The target is a transcriptional regulator from Planctomycetota, possibly a single domain of it: MLPVVELVRTLRLQAMIRGYRFVTKIWVSVGRETGMPVDQYRHALSMELSGELFENCQIDCVEDDGAEIKLDRMEGILVLPKCSS

The starting binder is a nanobody, numbered sequentially along its chain: QVQLVESGGGLVQAGGSLRLSCAASRRTLSRYSMAWFRQAPGKEREFVAKIESSGGSTTYGDSVKGRFTISRDKGKNTVYLQMDSLKPEDTAVYYCAAFRYGGVIRLEADKIYWGQGTQVTVSS

Here is the predicted structure of the unmutated complex.
Amino acid sequence: MLPVVELVRTLRLQAMIRGYRFVTKIWVSVGRETGMPVDQYRHALSMELSGELFENCQIDCVEDDGAEIKLDRMEGILVLPKCSS
Amino acid sequence: QVQLVESGGGLVQAGGSLRLSCAASRRTLSRYSMAWFRQAPGKEREFVAKIESSGGSTTYGDSVKGRFTISRDKGKNTVYLQMDSLKPEDTAVYYCAAFRYGGVIRLEADKIYWGQGTQVTVSS
């Protein structure tokens, strides 16, 4: 299983490397074979997503037929370059 | 698949300069943002510099601003980090990273590619 804490660590690392100022939406797949209820995972994830980086982050958490929990996609606002406005 | 190879690390005295290179083994990096990170013993990986895939806009960490310059060649296959006025606290393993530019990232399709790292040691 991918614990919620490990998924959030992955998000923070990706955001730092790619230069996100805010993460505005994430997409998570919860495999049916994990036995983890999707709504339970979404709730735990919302509680773990803290700080300004995730202040208004939408969570798209869906069930699929697989055997794992996966972070599929992330969306956010990048830190703007000096010369862009 | 992108494989990155760093070079140019070494031992240098404080106040000296080094130039690091990061080259893709197979393909142009024109559609990738490129960045340098560093990690000193016992510390977390630290952002050093980034050059965006579009327009070539650059961003620097506060500790290196004014001393380090990131650039890429016209073919966009090689990214450089010019390090001037080196200090002992710049001692670290320097990593090159390549990643797709954009506000929407698909984690499986848009992986971050890392080099193996090159050691930079600045003696006092």

The site combines a helix bearing target Q14, M16, I17 and R18 with a strand running through target L71 to G76. The binder's CDR3 loop pairs with that strand through backbone hydrogen bonds and, together with framework residues F37 and W114, covers the helix. All structures and binding outcomes here are computed, and none has been tested by experiment. Each design modifies the best one so far, called the working design.

## Design 1: positions 107 and 111

With L to Y at position 107 and K to R at position 111, both in CDR3, the binder is expected to bind far less tightly. Binder L107 nestles against target Q14, L71, D72 and R73, while K111 only grazes target R18. The variant cannot be placed reliably. Tyrosine may fit poorly in leucine's place, but the pair does not separate the causes.

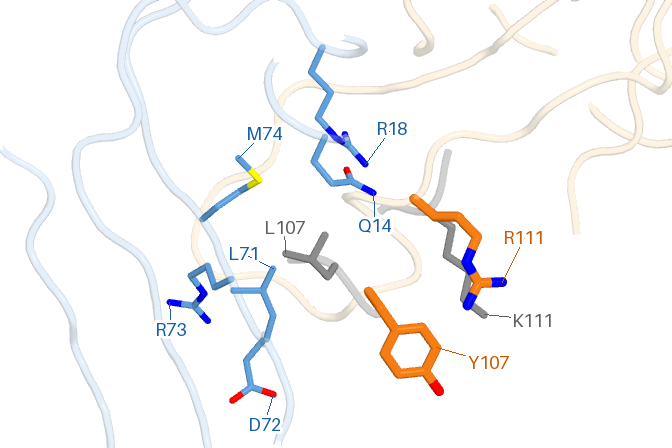
L107Y and K111R are overlaid on the earlier pose near target Q14, R18 and L71 to M74, with old side chains gray, new ones orange and target residues blue. Throughout, dashed lines are the polar contacts of just the one model drawn; the discussion ignores those that don't recur across predictions.

## Design 2: position 50

With the working design as the baseline, K to R at position 50 raises predicted affinity. In CDR2, the lysine merely brushes target R18 and G19, whereas arginine hydrogen-bonds to the backbone of target M16 and I17. The charge is unchanged, so the gain probably comes from arginine's longer reach and broad donor group, which suit carbonyls exposed at a helix end. R50 is carried forward.

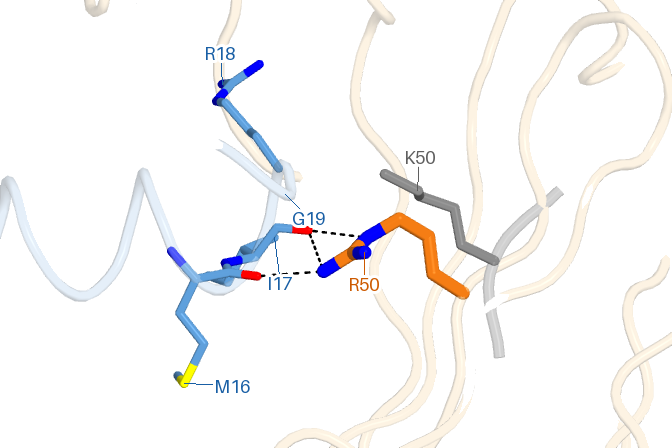
K50R is shown with target M16, I17, R18 and G19.

## Design 3: position 59

What T to V at position 59 does to predicted binding is leave it about as it is. This CDR2 threonine has no lasting contact, and valine only skims target L80, while binder R50 loses its bond to target I17. The position seems too peripheral to reward a nonpolar group, and T59 stays.

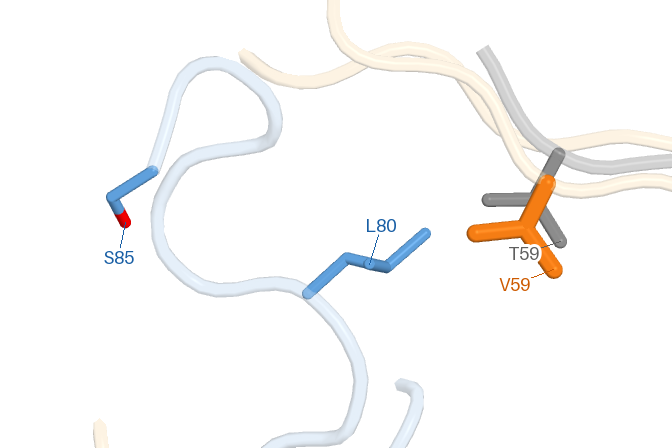
T59V is shown with target L80 and S85.

## Design 4: positions 99 and 107

Together, F to Q at position 99 and L to Y at position 107 render the binder far less sticky in the prediction. In CDR3, F99 normally rests on target I17 and R18, and L107 bridges the target's helix and strand. No dependable complex emerges. Adding polarity at these packing positions plausibly hurts, though either replacement could dominate. Both are dropped.

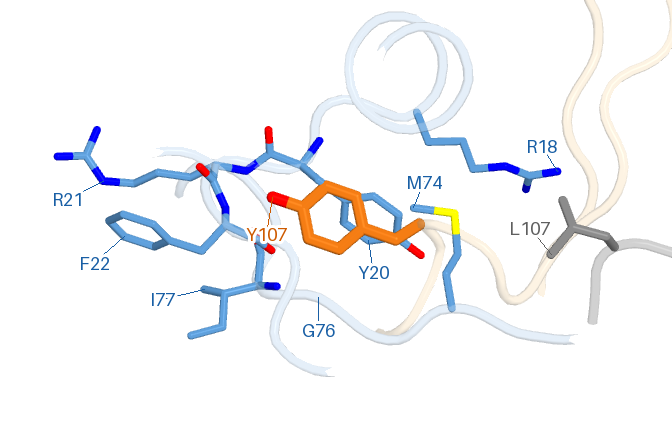
L107Y is overlaid on the earlier pose, with target R18, Y20, M74 and G76 among the residues drawn.

## Design 5: positions 102 and 103

Relative to the working design, G to A at position 102 with G to S at position 103 improves modelled binding. Before and after, both CDR3 residues hydrogen-bond through their backbones to target Y20, and position 103 pairs with target G76. Binder R106 moves near the like-charged target R73, so contacts do not explain the gain. Replacing glycine may stiffen the loop in its bound shape. Both replacements are kept.

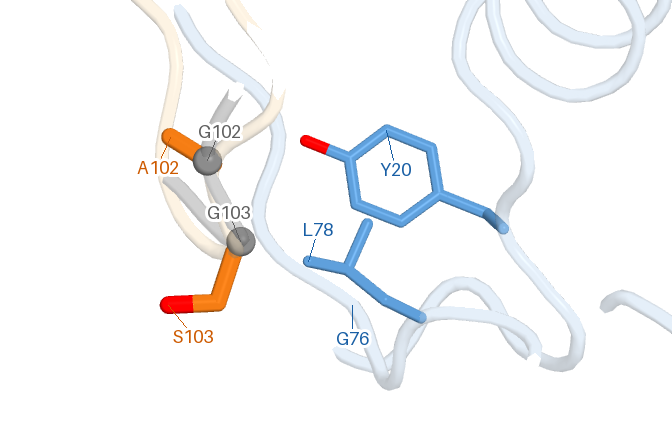
G102A and G103S are shown with target Y20, G76 and L78.

## Design 6: position 112

The variant with I to R at position 112 is predicted to engage the target far less strongly than the working design. This CDR3 isoleucine lies against target I17 and R18, and with arginine the binder finds no convincing placement. A positive charge probably spoils the nonpolar packing and repels target R18. I112 stays.

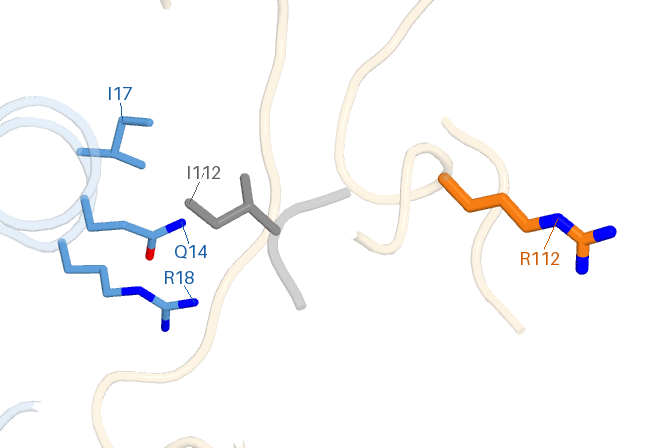
I112R is overlaid on the earlier pose beside target Q14, I17 and R18.

## Design 7: positions 100 and 104

With R to K at position 100 and V to Y at position 104, both in CDR3, the binder is expected to bind about as tightly. Tyrosine keeps valine's packing against target R73 and E75, reaches target W27 and hydrogen-bonds to R73. Meanwhile, binder position 100 loses its backbone bond to target R18. The added contacts bring no net benefit, and neither replacement is kept.

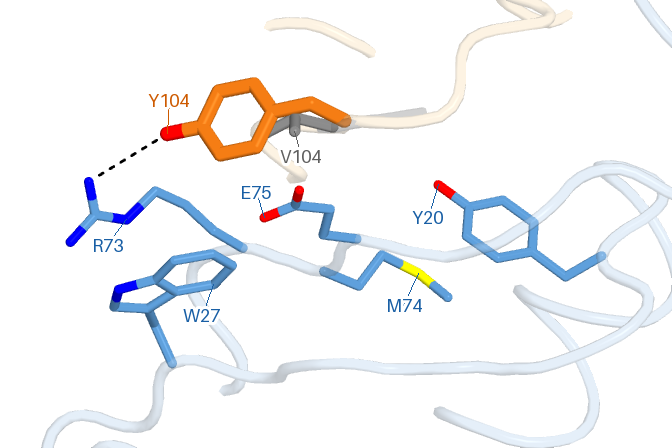
V104Y is shown with target W27, R73 and E75.

## Design 8: positions 103 and 105

Against the working design, S to T at position 103 with I to P at position 105 sharply lowers predicted affinity. Binder S103 and I105 pair with the backbone of target G76 and M74, respectively, and the variant has no trustworthy bound structure. Proline lacks an amide hydrogen and probably breaks this pairing, although threonine's branching may also contribute. Both are discarded.

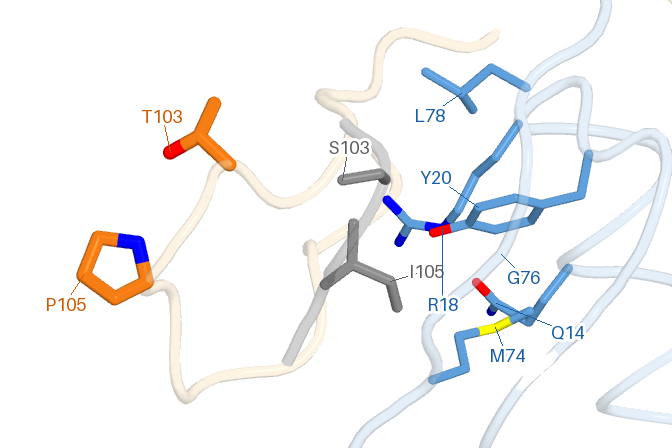
S103T and I105P are overlaid on the earlier pose near target R18, Y20, M74 and G76.

## Design 9: positions 101 and 107

What Y to Q at position 101 and L to F at position 107 do to computed binding is leave it roughly unchanged. In CDR3, glutamine retains contact with target L78 but loses tyrosine's packing against target R18 and its bond to the V79 backbone. Phenylalanine preserves leucine's contacts and adds target M74. A ring can therefore fit at 107, hinting that any trouble with tyrosine there comes from its hydroxyl. The working design stands.

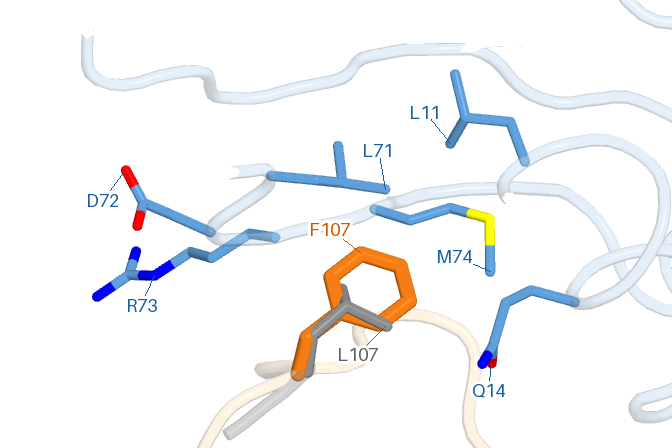
L107F is shown with target Q14 and L71 to M74.

## Design 10: position 100

Alone, R to K at position 100 makes the modelled binder no more or less sticky. The backbone bond to target R18 gives way to a glancing contact, suggesting that this bond matters little. R100 stays.

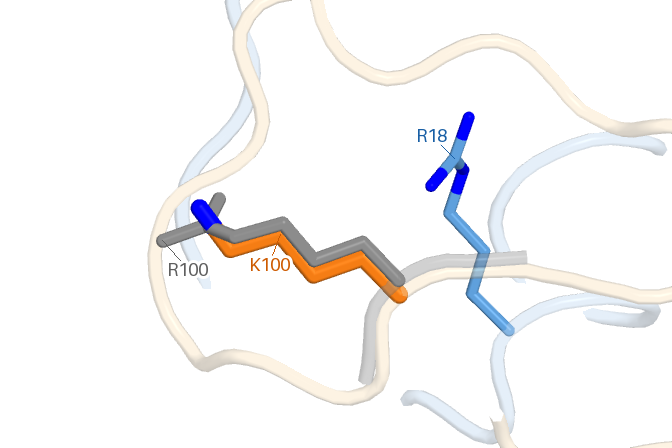
R100K is shown with target R18.

## Design 11: positions 58 and 105

The effect of T to F at position 58 with I to M at position 105 is to reduce predicted binding. In CDR2, position 58 trades a faint contact with target K82 for another with L80. Methionine keeps the backbone pairing with target M74 but stops packing against it, and binder R100 loses its bond to target R18. Branched isoleucine may suit the strand better, though its role is not isolated. Neither replacement is kept.

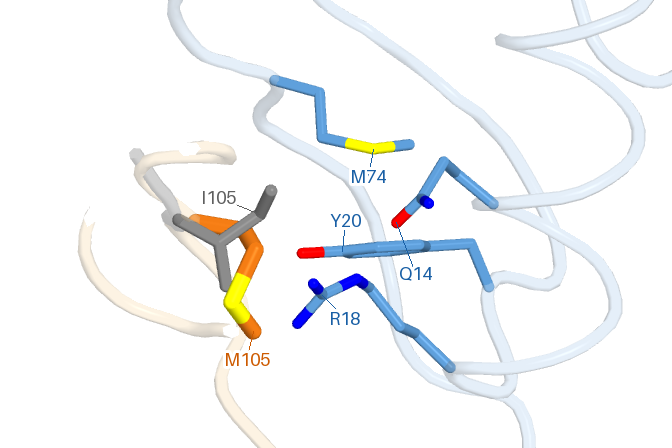
I105M is shown with target Q14, R18, Y20 and M74.

## Design 12: positions 50 and 58

The variant with R to T at position 50 and T to I at position 58 is expected to engage the target much more weakly. It yields no reliable complex. Threonine is probably too short to reproduce arginine's bonds to target M16 and I17. Binder T58 hardly meets the target, making its replacement a less likely cause. Both are dropped.

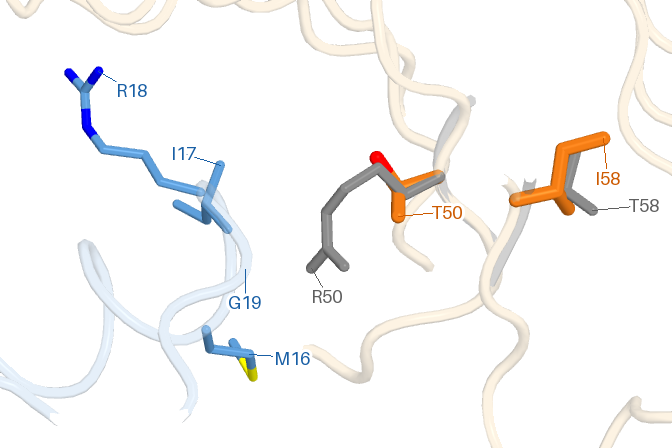
R50T and T58I are overlaid on the earlier pose, with target M16 to G19 drawn.

## Design 13: positions 101 and 104

With Y to D at position 101 and V to Y at position 104, the binder is expected to bind more tightly. Y104 again adds packing against target W27 and a hydrogen bond to target R73. D101 gives up tyrosine's contacts and only grazes target L78. Elsewhere, binder R50 settles against target R18 and binder R106 no longer brings its charge near target R73, while binder R100 and A102 lose backbone bonds.

Y104 brings no net gain in design 7, so it cannot take sole credit. Aspartate may complement the positive charge around target R18, or the replacements may cooperate. Both are carried forward.

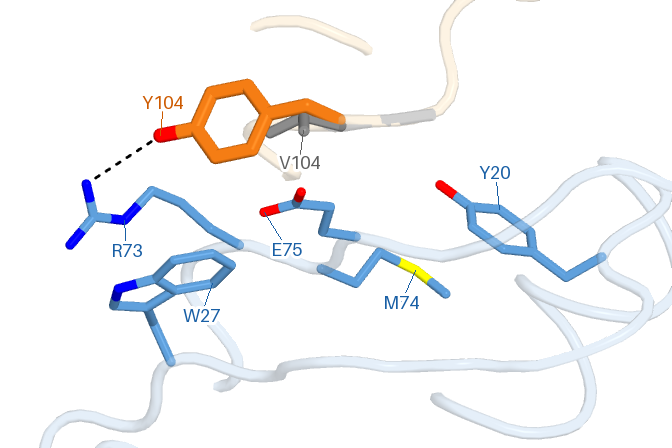
V104Y is shown with target Y20, W27 and R73 to E75.

## Design 14: positions 99 and 100

Compared with the working design, F to Q at position 99 with R to E at position 100 greatly lowers predicted affinity. The binder cannot be positioned with confidence. R100 now hardly contacts target R18, so losing F99's cover over target I17 and R18 is the likelier cause, though charge reversal may also matter. Neither is kept.

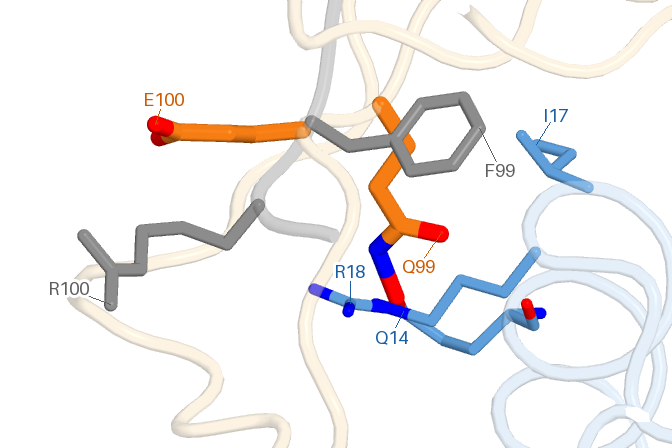
F99Q and R100E are shown with target Q14, I17 and R18.

## Design 15: position 57

What S to R at position 57 does to modelled binding is weaken it. Either side chain at this CDR2 position rests against target P81. Binder R50 loses its packing against target R18, while binder A102 regains its bond to target Y20. These mixed shifts leave the cause unclear. S57 stays.

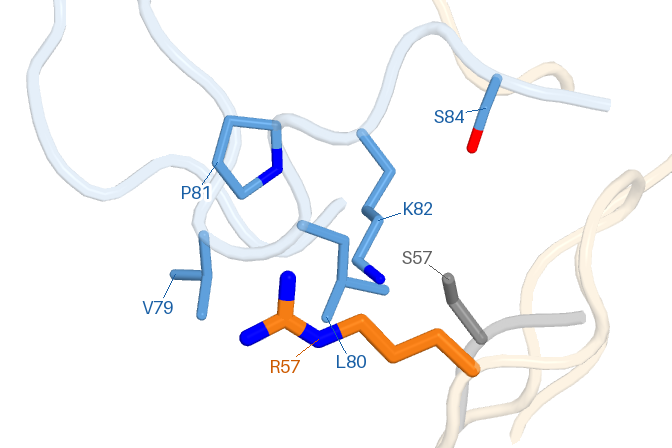
S57R is shown with target V79 to K82 and S84.

## Design 16: positions 104 and 107

Combining Y to M at position 104 with L to D at position 107 leaves the binder far less sticky in the prediction. No credible bound arrangement results. Methionine lacks the ring and hydroxyl that meet target W27 and R73, and aspartate would put a negative charge beside target L71 and D72. Either could hurt, and both are discarded.

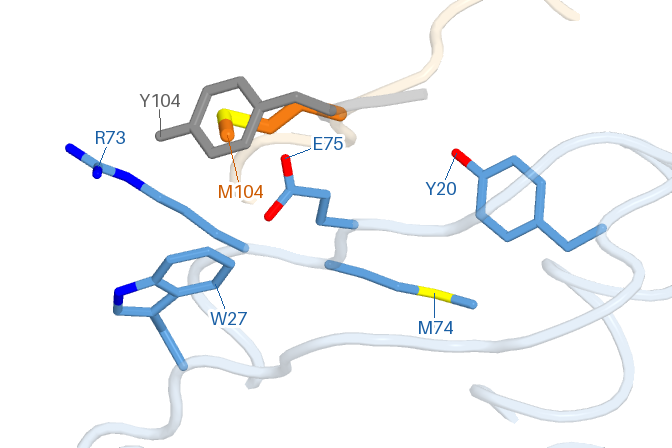
Y104M is shown with target W27, R73 and E75.

## The resulting binder

The best design carries K50R, Y101D, G102A, G103S and V104Y, and is predicted to bind far better than the start, with a confidently modelled interface: QVQLVESGGGLVQAGGSLRLSCAASRRTLSRYSMAWFRQAPGKEREFVARIESSGGSTTYGDSVKGRFTISRDKGKNTVYLQMDSLKPEDTAVYYCAAFRDASYIRLEADKIYWGQGTQVTVSS

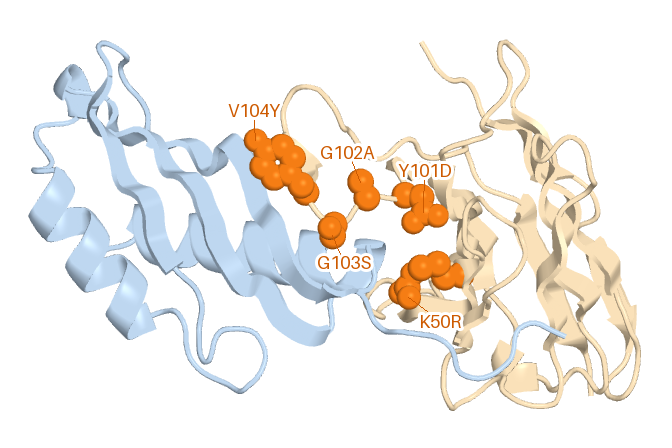
The whole complex shows the target in pale blue, the binder in pale orange and the changed side chains as orange spheres.

The predictions favor a binder that holds both helix and strand. At the helix, this means hydrophobic side chains at binder positions 37, 99, 112 and 114 around target I17, with arginine at 50 reaching the backbone. At the strand, it means backbone pairing through binder positions 103, 105 and 107, with isoleucine at 105 and a nonpolar leucine or phenylalanine at 107. Binder A102 with S103, and D101 with Y104, are favored as pairs.

The predictions argue against arginine at binder position 112 or 57. On the less certain evidence of paired replacements, they also discourage glutamine at 99, proline or methionine at 105, tyrosine or aspartate at 107, and a short side chain at 50.